A protein that holds single-stranded DNA presents a mixed surface, with aromatic and aliphatic side chains lying among basic residues and exposed backbone. A binder must cover the nonpolar parts without stranding the polar groups between them. The target here is the single-stranded DNA-binding protein of Pseudomonas, approached across its strands and loops by a helical minibinder of 80 residues. All structures and outcomes below are computed, and none has been measured.

Target sequence: MELKVEVEGIKKSGVSKSNTPYFILACYVVLPGVKHPQACDLFSDKALNPGTYDVPAAFSIKENRPHFELKLSEAKGSKIGQAA

Starting binder: NNAINARLLLYQLKLPFFEAFPGSELMREIARVMLENLPEDQEEFREAIEEADEDMAELYRSVYDRFDEYREELEEYLAQ

Structure prediction before any mutation:
Amino acid sequence: MELKVEVEGIKKSGVSKSNTPYFILACYVVLPGVKHPQACDLFSDKALNPGTYDVPAAFSIKENRPHFELKLSEAKGSKIGQAA
Amino acid sequence: NNAINARLLLYQLKLPFFEAFPGSELMREIARVMLENLPEDQEEFREAIEEADEDMAELYRSVYDRFDEYREELEEYLAQ
């Protein structure tokens, strides 16, 4: 399934202890049937420019543990096609 | 490790997220598994706070401090 994510910008960026860059994105997540977008600071291993994205989401249960992934690396920007 | 960050998002979105998908068997199964694993998740978040840099630790702590609240919300959702 896909969820709509509104990226407001990069709140923080850094390098983890394992020497991997990361970002904390200030976002709103739009949930189906919920009236208000949910403000959420999202961890990401990639930077995203401000904008609205359709982001693949997956639920799974792995070793009796719940997982919800928001695949920001597969985000597709909402884009207004404009002629130059 | 992305596993703890996947659970982080479940706790960040909490009750509104489960209300968005009422009646889904998958969502109810996820809620049940979350409830069963809260003590273990709480311990994993505590350890992650110790190992993370200041910015990530702050993010993990914002969820870690609310685990009693999450337990009550999950119980309420599953009682429906």
């Amino acid at each position: 399934m896909e969820l709509k994510v509104e990226v407001e910008g990069i709140k923080k960026s850094g390098v983890s202890k394992s020497n991997t860059p990361y970002f904390i994105l200030a976002c709103y997540v739009v949930l189906p049937g919920v009236k208000h977008p949910q403000a959420c600071d999202l961890f990401s291993d990639k930077a995203l420019n401000p904008g609205t994205y359709d982001v693949p989401a997956a639920f799974s249960i792995k070793e009796n543990r719940p997982h919800f992934e928001l695949k920001l690396s597969e985000a597709k920007g909402s884009k207004i096609g404009q002629a130059a | 490790n992305n596993a703890i960050n996947a659970r982080l998002l479940l706790y960040q979105l909490k009750l509104p997220f489960f209300e968005a998908f009422p009646g889904s068997e998958l969502m109810r199964e996820i809620a049940r598994v979350m409830l069963e694993n809260l003590p273990e998740d709480q311990e994993e978040f505590r350890e992650a706070i110790e190992e993370a840099d200041e910015d990530m630790a702050e993010l993990y702590r914002s969820v870690y401090d609310r685990f009693d609240e999450y337990r009550e919300e999950l119980e309420e959702y599953l009682a429906q």

Each mutant is made from, and compared with, the working design, the best binder up to that point. The first carries L9I, in helix 1, where the leucine rests on the target's F68 and L70. Computed binding is essentially unchanged. Isoleucine keeps both partners and also reaches L42, which suggests that either aliphatic shape suits this patch. Leucine stays.

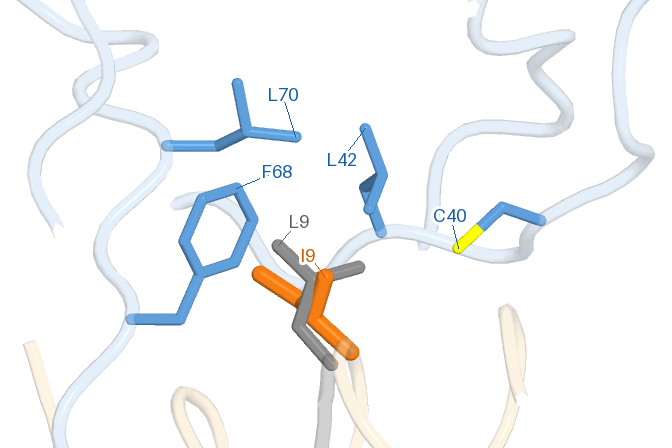
L9I beside the target's C40, L42, F68 and L70, with the old side chain gray, the new one orange and target residues blue. Each close-up shows one of several predicted models, with close polar atoms joined by dashes; the description keeps to bonds found in a majority of the models.

The next mutant combines E44K in helix 2 with D55A in helix 3. The binder's E44 forms a salt bridge with the target's R65, and D55 forms one with the target's K12. The pair is predicted to be harmless but brings no gain, and is not kept. Lysine finds no stable partner, while alanine lies against the target's K12 and Y22. Both salt bridges seem dispensable, although opposing effects could be cancelling.

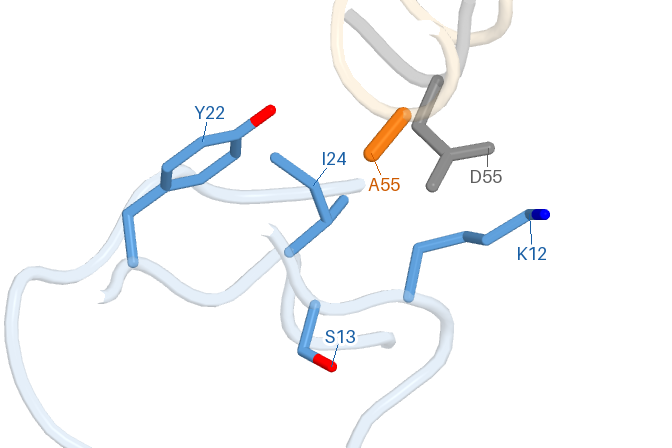
D55A with the target's K12, S13, Y22 and I24.

E29R reverses the charge of a helix 2 residue that leans on the target's I61. The mutant ranks level with the working design and is set aside. Arginine only grazes I61, so this contact probably contributes little.

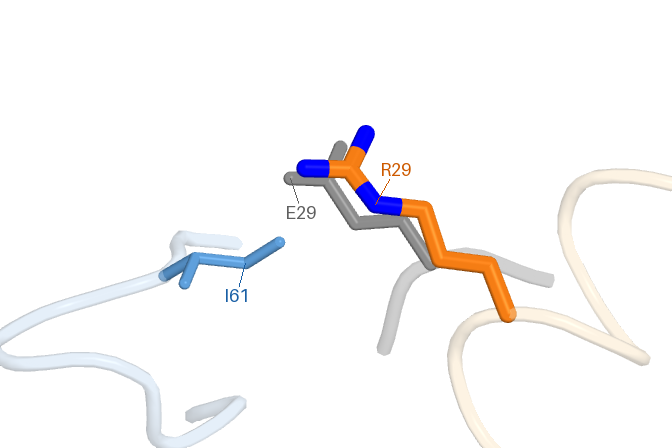
E29R with the target's I61.

R7M replaces a helix 1 arginine that sits close to the like charge of the target's R65. This mutant is predicted to bind worse. It cannot be placed on the target with confidence, so no contacts explain the loss. Removing an apparent repulsion is evidently not enough to make a substitution useful.

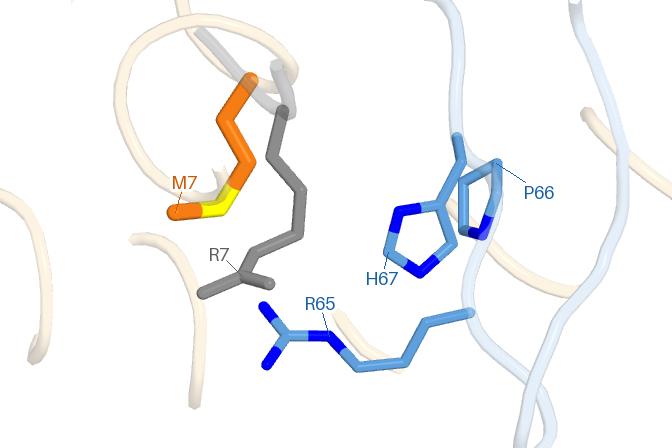
R7M with the target's R65, P66 and H67.

I30F and L59V are tested together. The binder's I30, in helix 2, lies on the target's F59, and its L59, in helix 3, lies on the target's I24. Predicted binding stays about the same, and neither is retained. Phenylalanine spreads over the target's F59, S60, I61 and P66, and valine shifts to F43, but the binder's V33 and M56 lose their hold on P66 and I24, respectively. Packing appears to be redistributed with no net benefit.

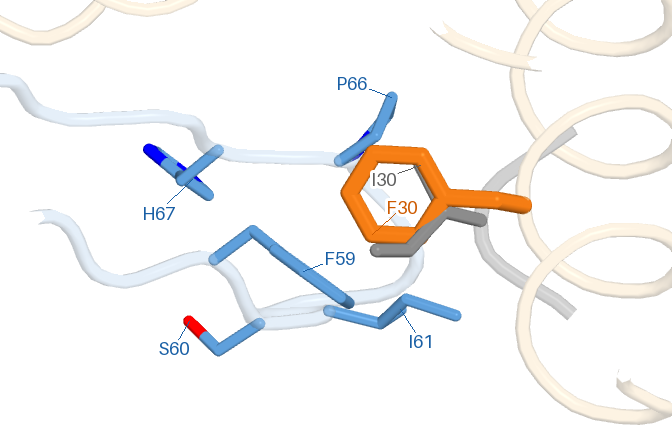
I30F with the target's F59, S60, I61, P66 and H67.

Another mutant pairs R7K, at the arginine near the target's R65, with E51N, at a helix 2 residue whose backbone hydrogen-bonds to the target's K17. The combination is predicted to be harmless, and the working design stands. Asparagine keeps the backbone bond, which needs no particular side chain, and the binder's E36 gains a hydrogen bond to the target's N64. Lysine has no lasting contact, yet its tolerance, unlike methionine's, hints that positive charge is useful at position 7.

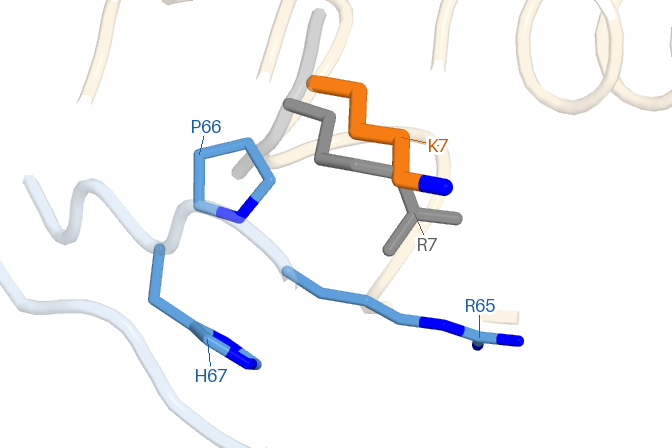
R7K with the target's R65, P66 and H67.

E50A shortens a helix 2 glutamate that just brushes the target's K17. The ranking hardly moves, and glutamate is kept. Alanine is equally peripheral, and the loss of some packing elsewhere, on the target's M1, P32 and F59, carries no evident cost.

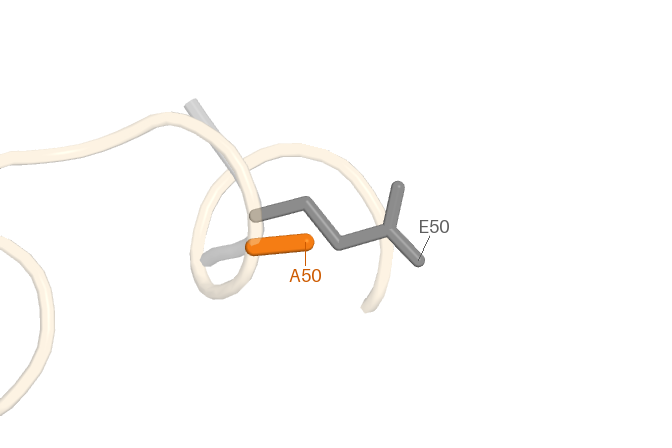
E50A, with no target residue near enough to be drawn.

D41Y puts an aromatic ring in place of a helix 2 aspartate that is salt-bridged to the target's R65. Computed binding goes down, and the mutant is discarded. Its placement is too uncertain to describe. The lost charge or the added bulk could be responsible, and the earlier tolerance of E44K suggests that the acids around R65 are not equivalent.

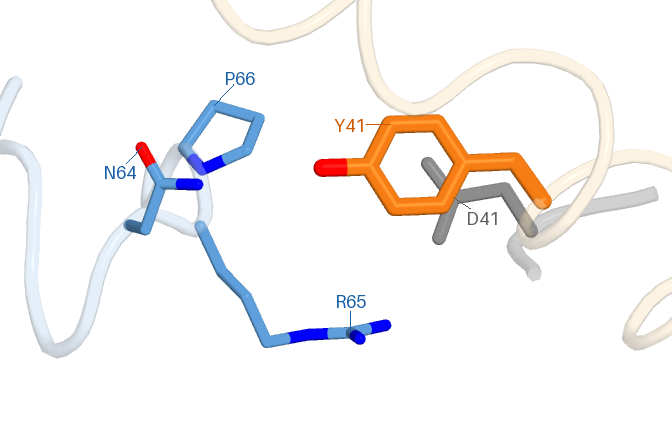
D41Y with the target's N64, R65 and P66.

D55N turns the aspartate paired with the target's K12 into its neutral amide. The substitution is predicted to be helpful and enters the working design. Asparagine packs against the target's K12 and Y22 and hydrogen-bonds to the backbone of S13. Alanine made the same packing contacts in a double mutant that gained nothing, so the hydrogen bond is the likely advantage. An amide can donate to backbone, whereas a carboxylate can only accept.

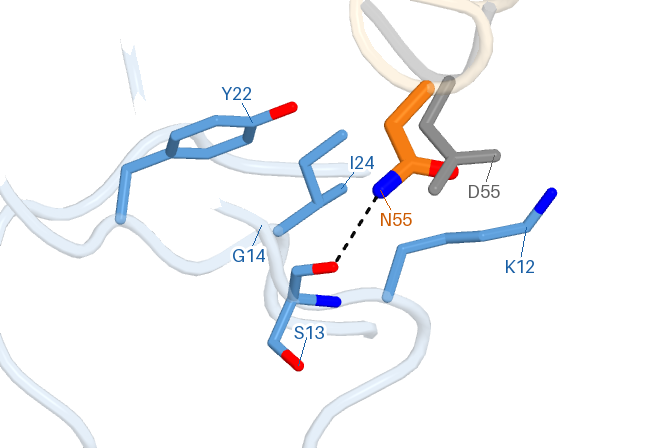
D55N with the target's K12, S13, G14, Y22 and I24.

F17M, in the loop after helix 1, comes with V33A in helix 2. In the working design, F17 touches the target's F68, and V33 touches its R65 and P66. Computed binding goes up, and both substitutions are carried forward. Methionine reaches the target's L31, F59 and F68, while alanine retains P66. The binder's R7 also gains a hydrogen bond to the target's H67, and L13 gains contact with V29. A flexible chain and a smaller one may let the surfaces settle together, but neither can be credited separately.

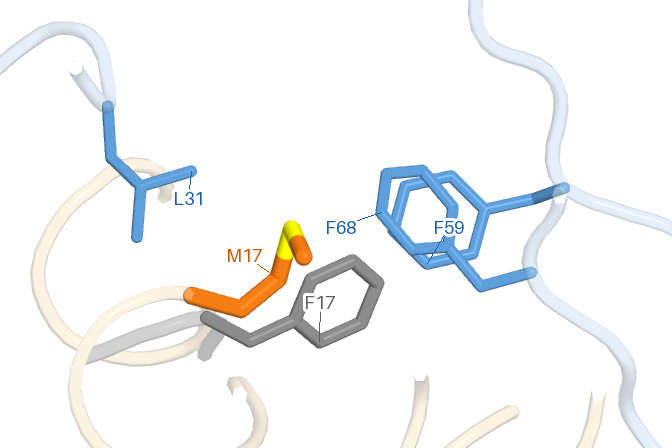
F17M with the target's L31, F59 and F68.

F18I alters the neighboring loop residue, a phenylalanine with no consistent target contact. The mutant is predicted to bind far better and becomes the working design. Isoleucine packs against the target's V34 and Q38, and the binder's N5, L10 and D53 pick up the target's F43, H67 and Y22, respectively. Meanwhile M17 leaves the target's F59 and F68. Such scattered changes suggest that the compact, branched side chain helps reseat the whole binder.

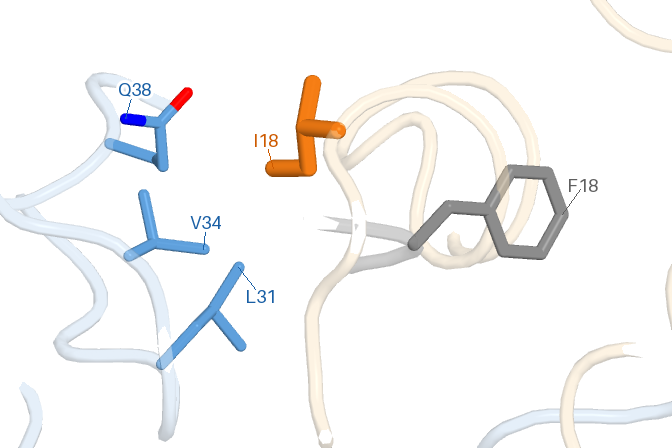
F18I with the target's L31, V34 and Q38, the old binder laid onto the new pose.

R7A and L13N are then combined in helix 1. The arginine now lies against the target's R65 and hydrogen-bonds to H67, while the leucine contacts the target's V29, C40 and F68. This mutant ranks far worse and is dropped. No reliable arrangement of the complex emerges, and the pair alone cannot show which substitution is responsible.

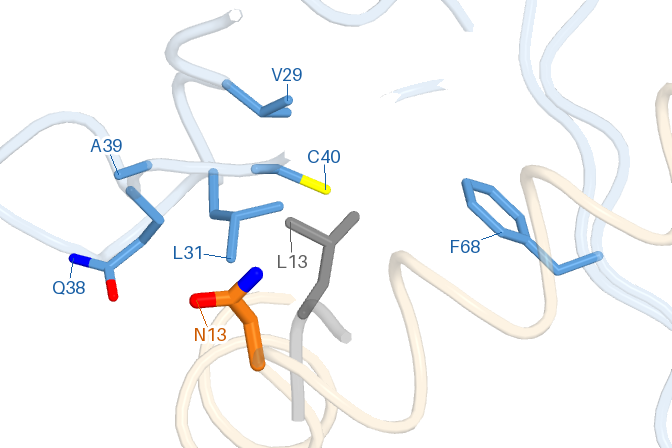
L13N, from the double mutant, with the target's V29, L31, Q38, C40 and F68.

L13N by itself changes the leucine on the target's V29, C40 and F68 while leaving the arginine intact. Computed binding falls steeply, so leucine stays. Asparagine gives up those partners and touches the target's L31 instead. An amide is probably a poor fit for this nonpolar pocket, and the substitution suffices to explain a large loss in the preceding mutant.

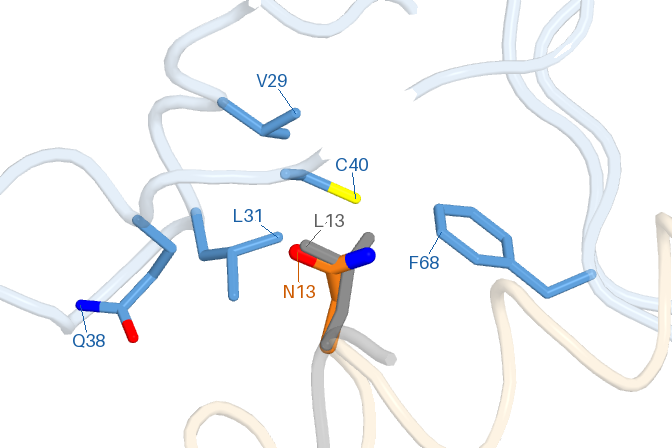
L13N with the target's V29, L31, Q38, C40 and F68.

M27F exchanges a helix 2 methionine on the target's F59 for an aromatic residue. The change is predicted to be very harmful and is rejected. The new ring holds no steady contact, even though the binder's M17 returns to the target's F59 and F68. The position seems to need a shape that methionine can adopt and a rigid ring cannot.

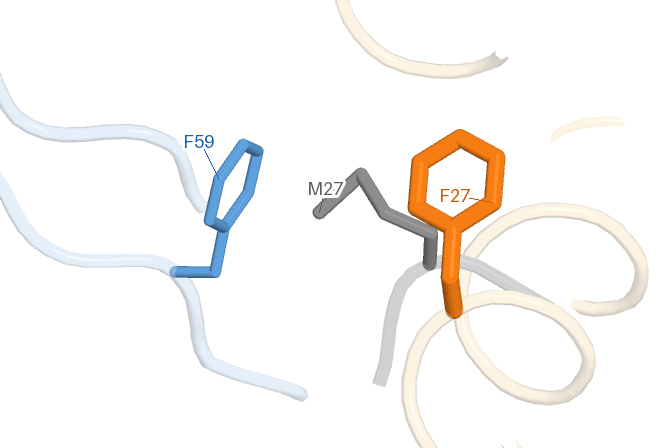
M27F with the target's F59.

R7A alone trims the arginine that meets the target's R65 and H67. The mutant ranks worse, though less severely than with L13N, and arginine is retained. Alanine scarcely reaches H67, the binder's A6 loses its backbone hydrogen bond with the target's F68, and N5 leaves the target's F43. A long basic residue may help position helix 1, which would fit the methionine and lysine results. The side-chain bond to H67 is unlikely to be the whole reason, since lysine was tolerated without it.

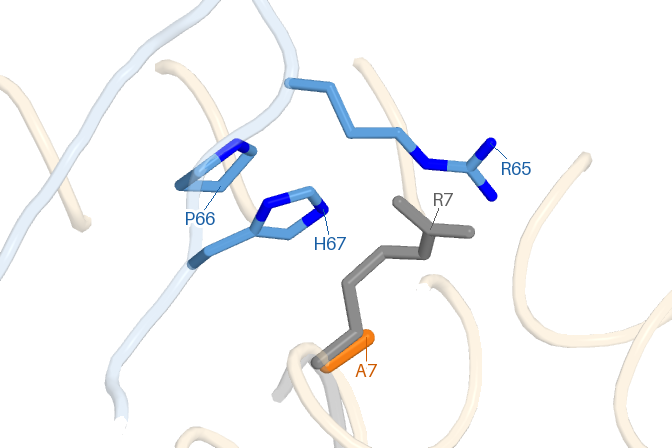
R7A with the target's R65, P66 and H67.

L26N places an amide at another helix 2 position that rests on the target's F59. Predicted binding is far worse, and the working design is unchanged. Asparagine makes no persistent contact, plausibly because a shorter, polar side chain cannot cover the aromatic ring as leucine does.

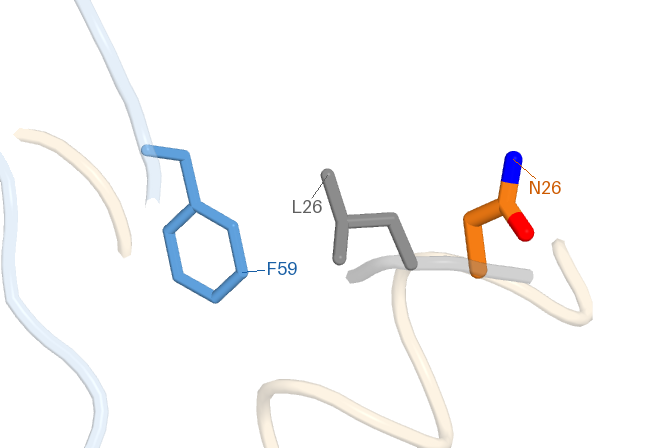
L26N with the target's F59.

L9A is joined with L13N in helix 1. The binder's L9 spans the target's F68, E69 and L70, and L13 meets its V29, C40 and F68. Computed binding drops sharply, and neither substitution is kept. Both new residues touch only F68, leaving much of the nonpolar patch uncovered. Because L13N is already predicted to be very harmful alone, the cost of L9A remains unknown.

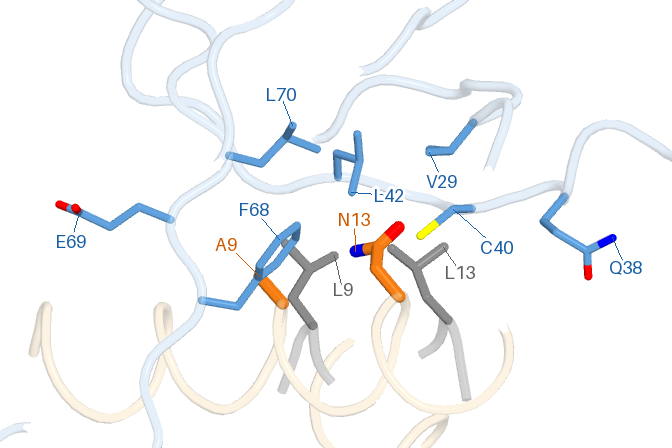
L9A and L13N with the target's V29, C40, L42, F68, E69 and L70.

The best design overall carries F17M, F18I, V33A and D55N. It ranks far better than the start, and its interface is predicted with confidence.

Final binder: NNAINARLLLYQLKLPMIEAFPGSELMREIARAMLENLPEDQEEFREAIEEADENMAELYRSVYDRFDEYREELEEYLAQ

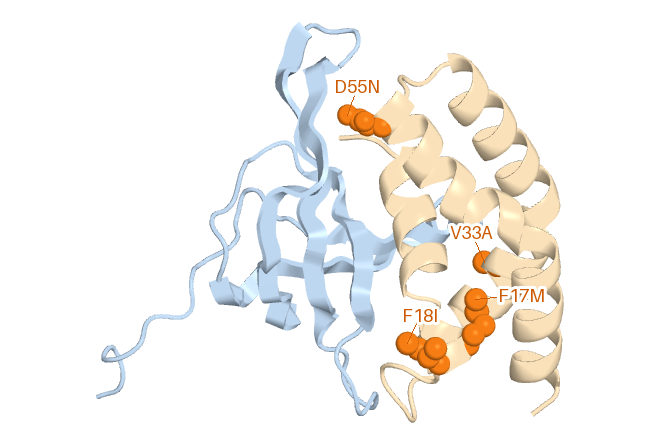
The final complex, with the target pale blue, the binder pale orange and the side chains that differ from the start as orange spheres.

Against this target, the predictions favor well-fitted nonpolar side chains over the strands. The binder's L9, L10 and L13 cover the region around the target's F68, with leucine strongly preferred to asparagine at 13 and either leucine or isoleucine acceptable at 9. The target's F59 is best served by leucine at binder position 26 and flexible methionine at 27. Isoleucine at 18, against the target's V34 and Q38, gives the largest predicted gain, while M17 and A33 are supported only as a pair.

Among the binder's polar positions, the predictions favor an amide at 55 that can bond to the backbone of the target's S13, aspartate at 41 facing the target's R65, and a basic residue at 7 despite the like charge nearby. Positions 29, 44, 50 and 51 appear permissive, although 44 and 51 were changed only in pairs. The substitutions to avoid are small polar residues at 13 or 26, aromatic rings like those tried at 27 and 41, and uncharged, nonpolar replacements at 7.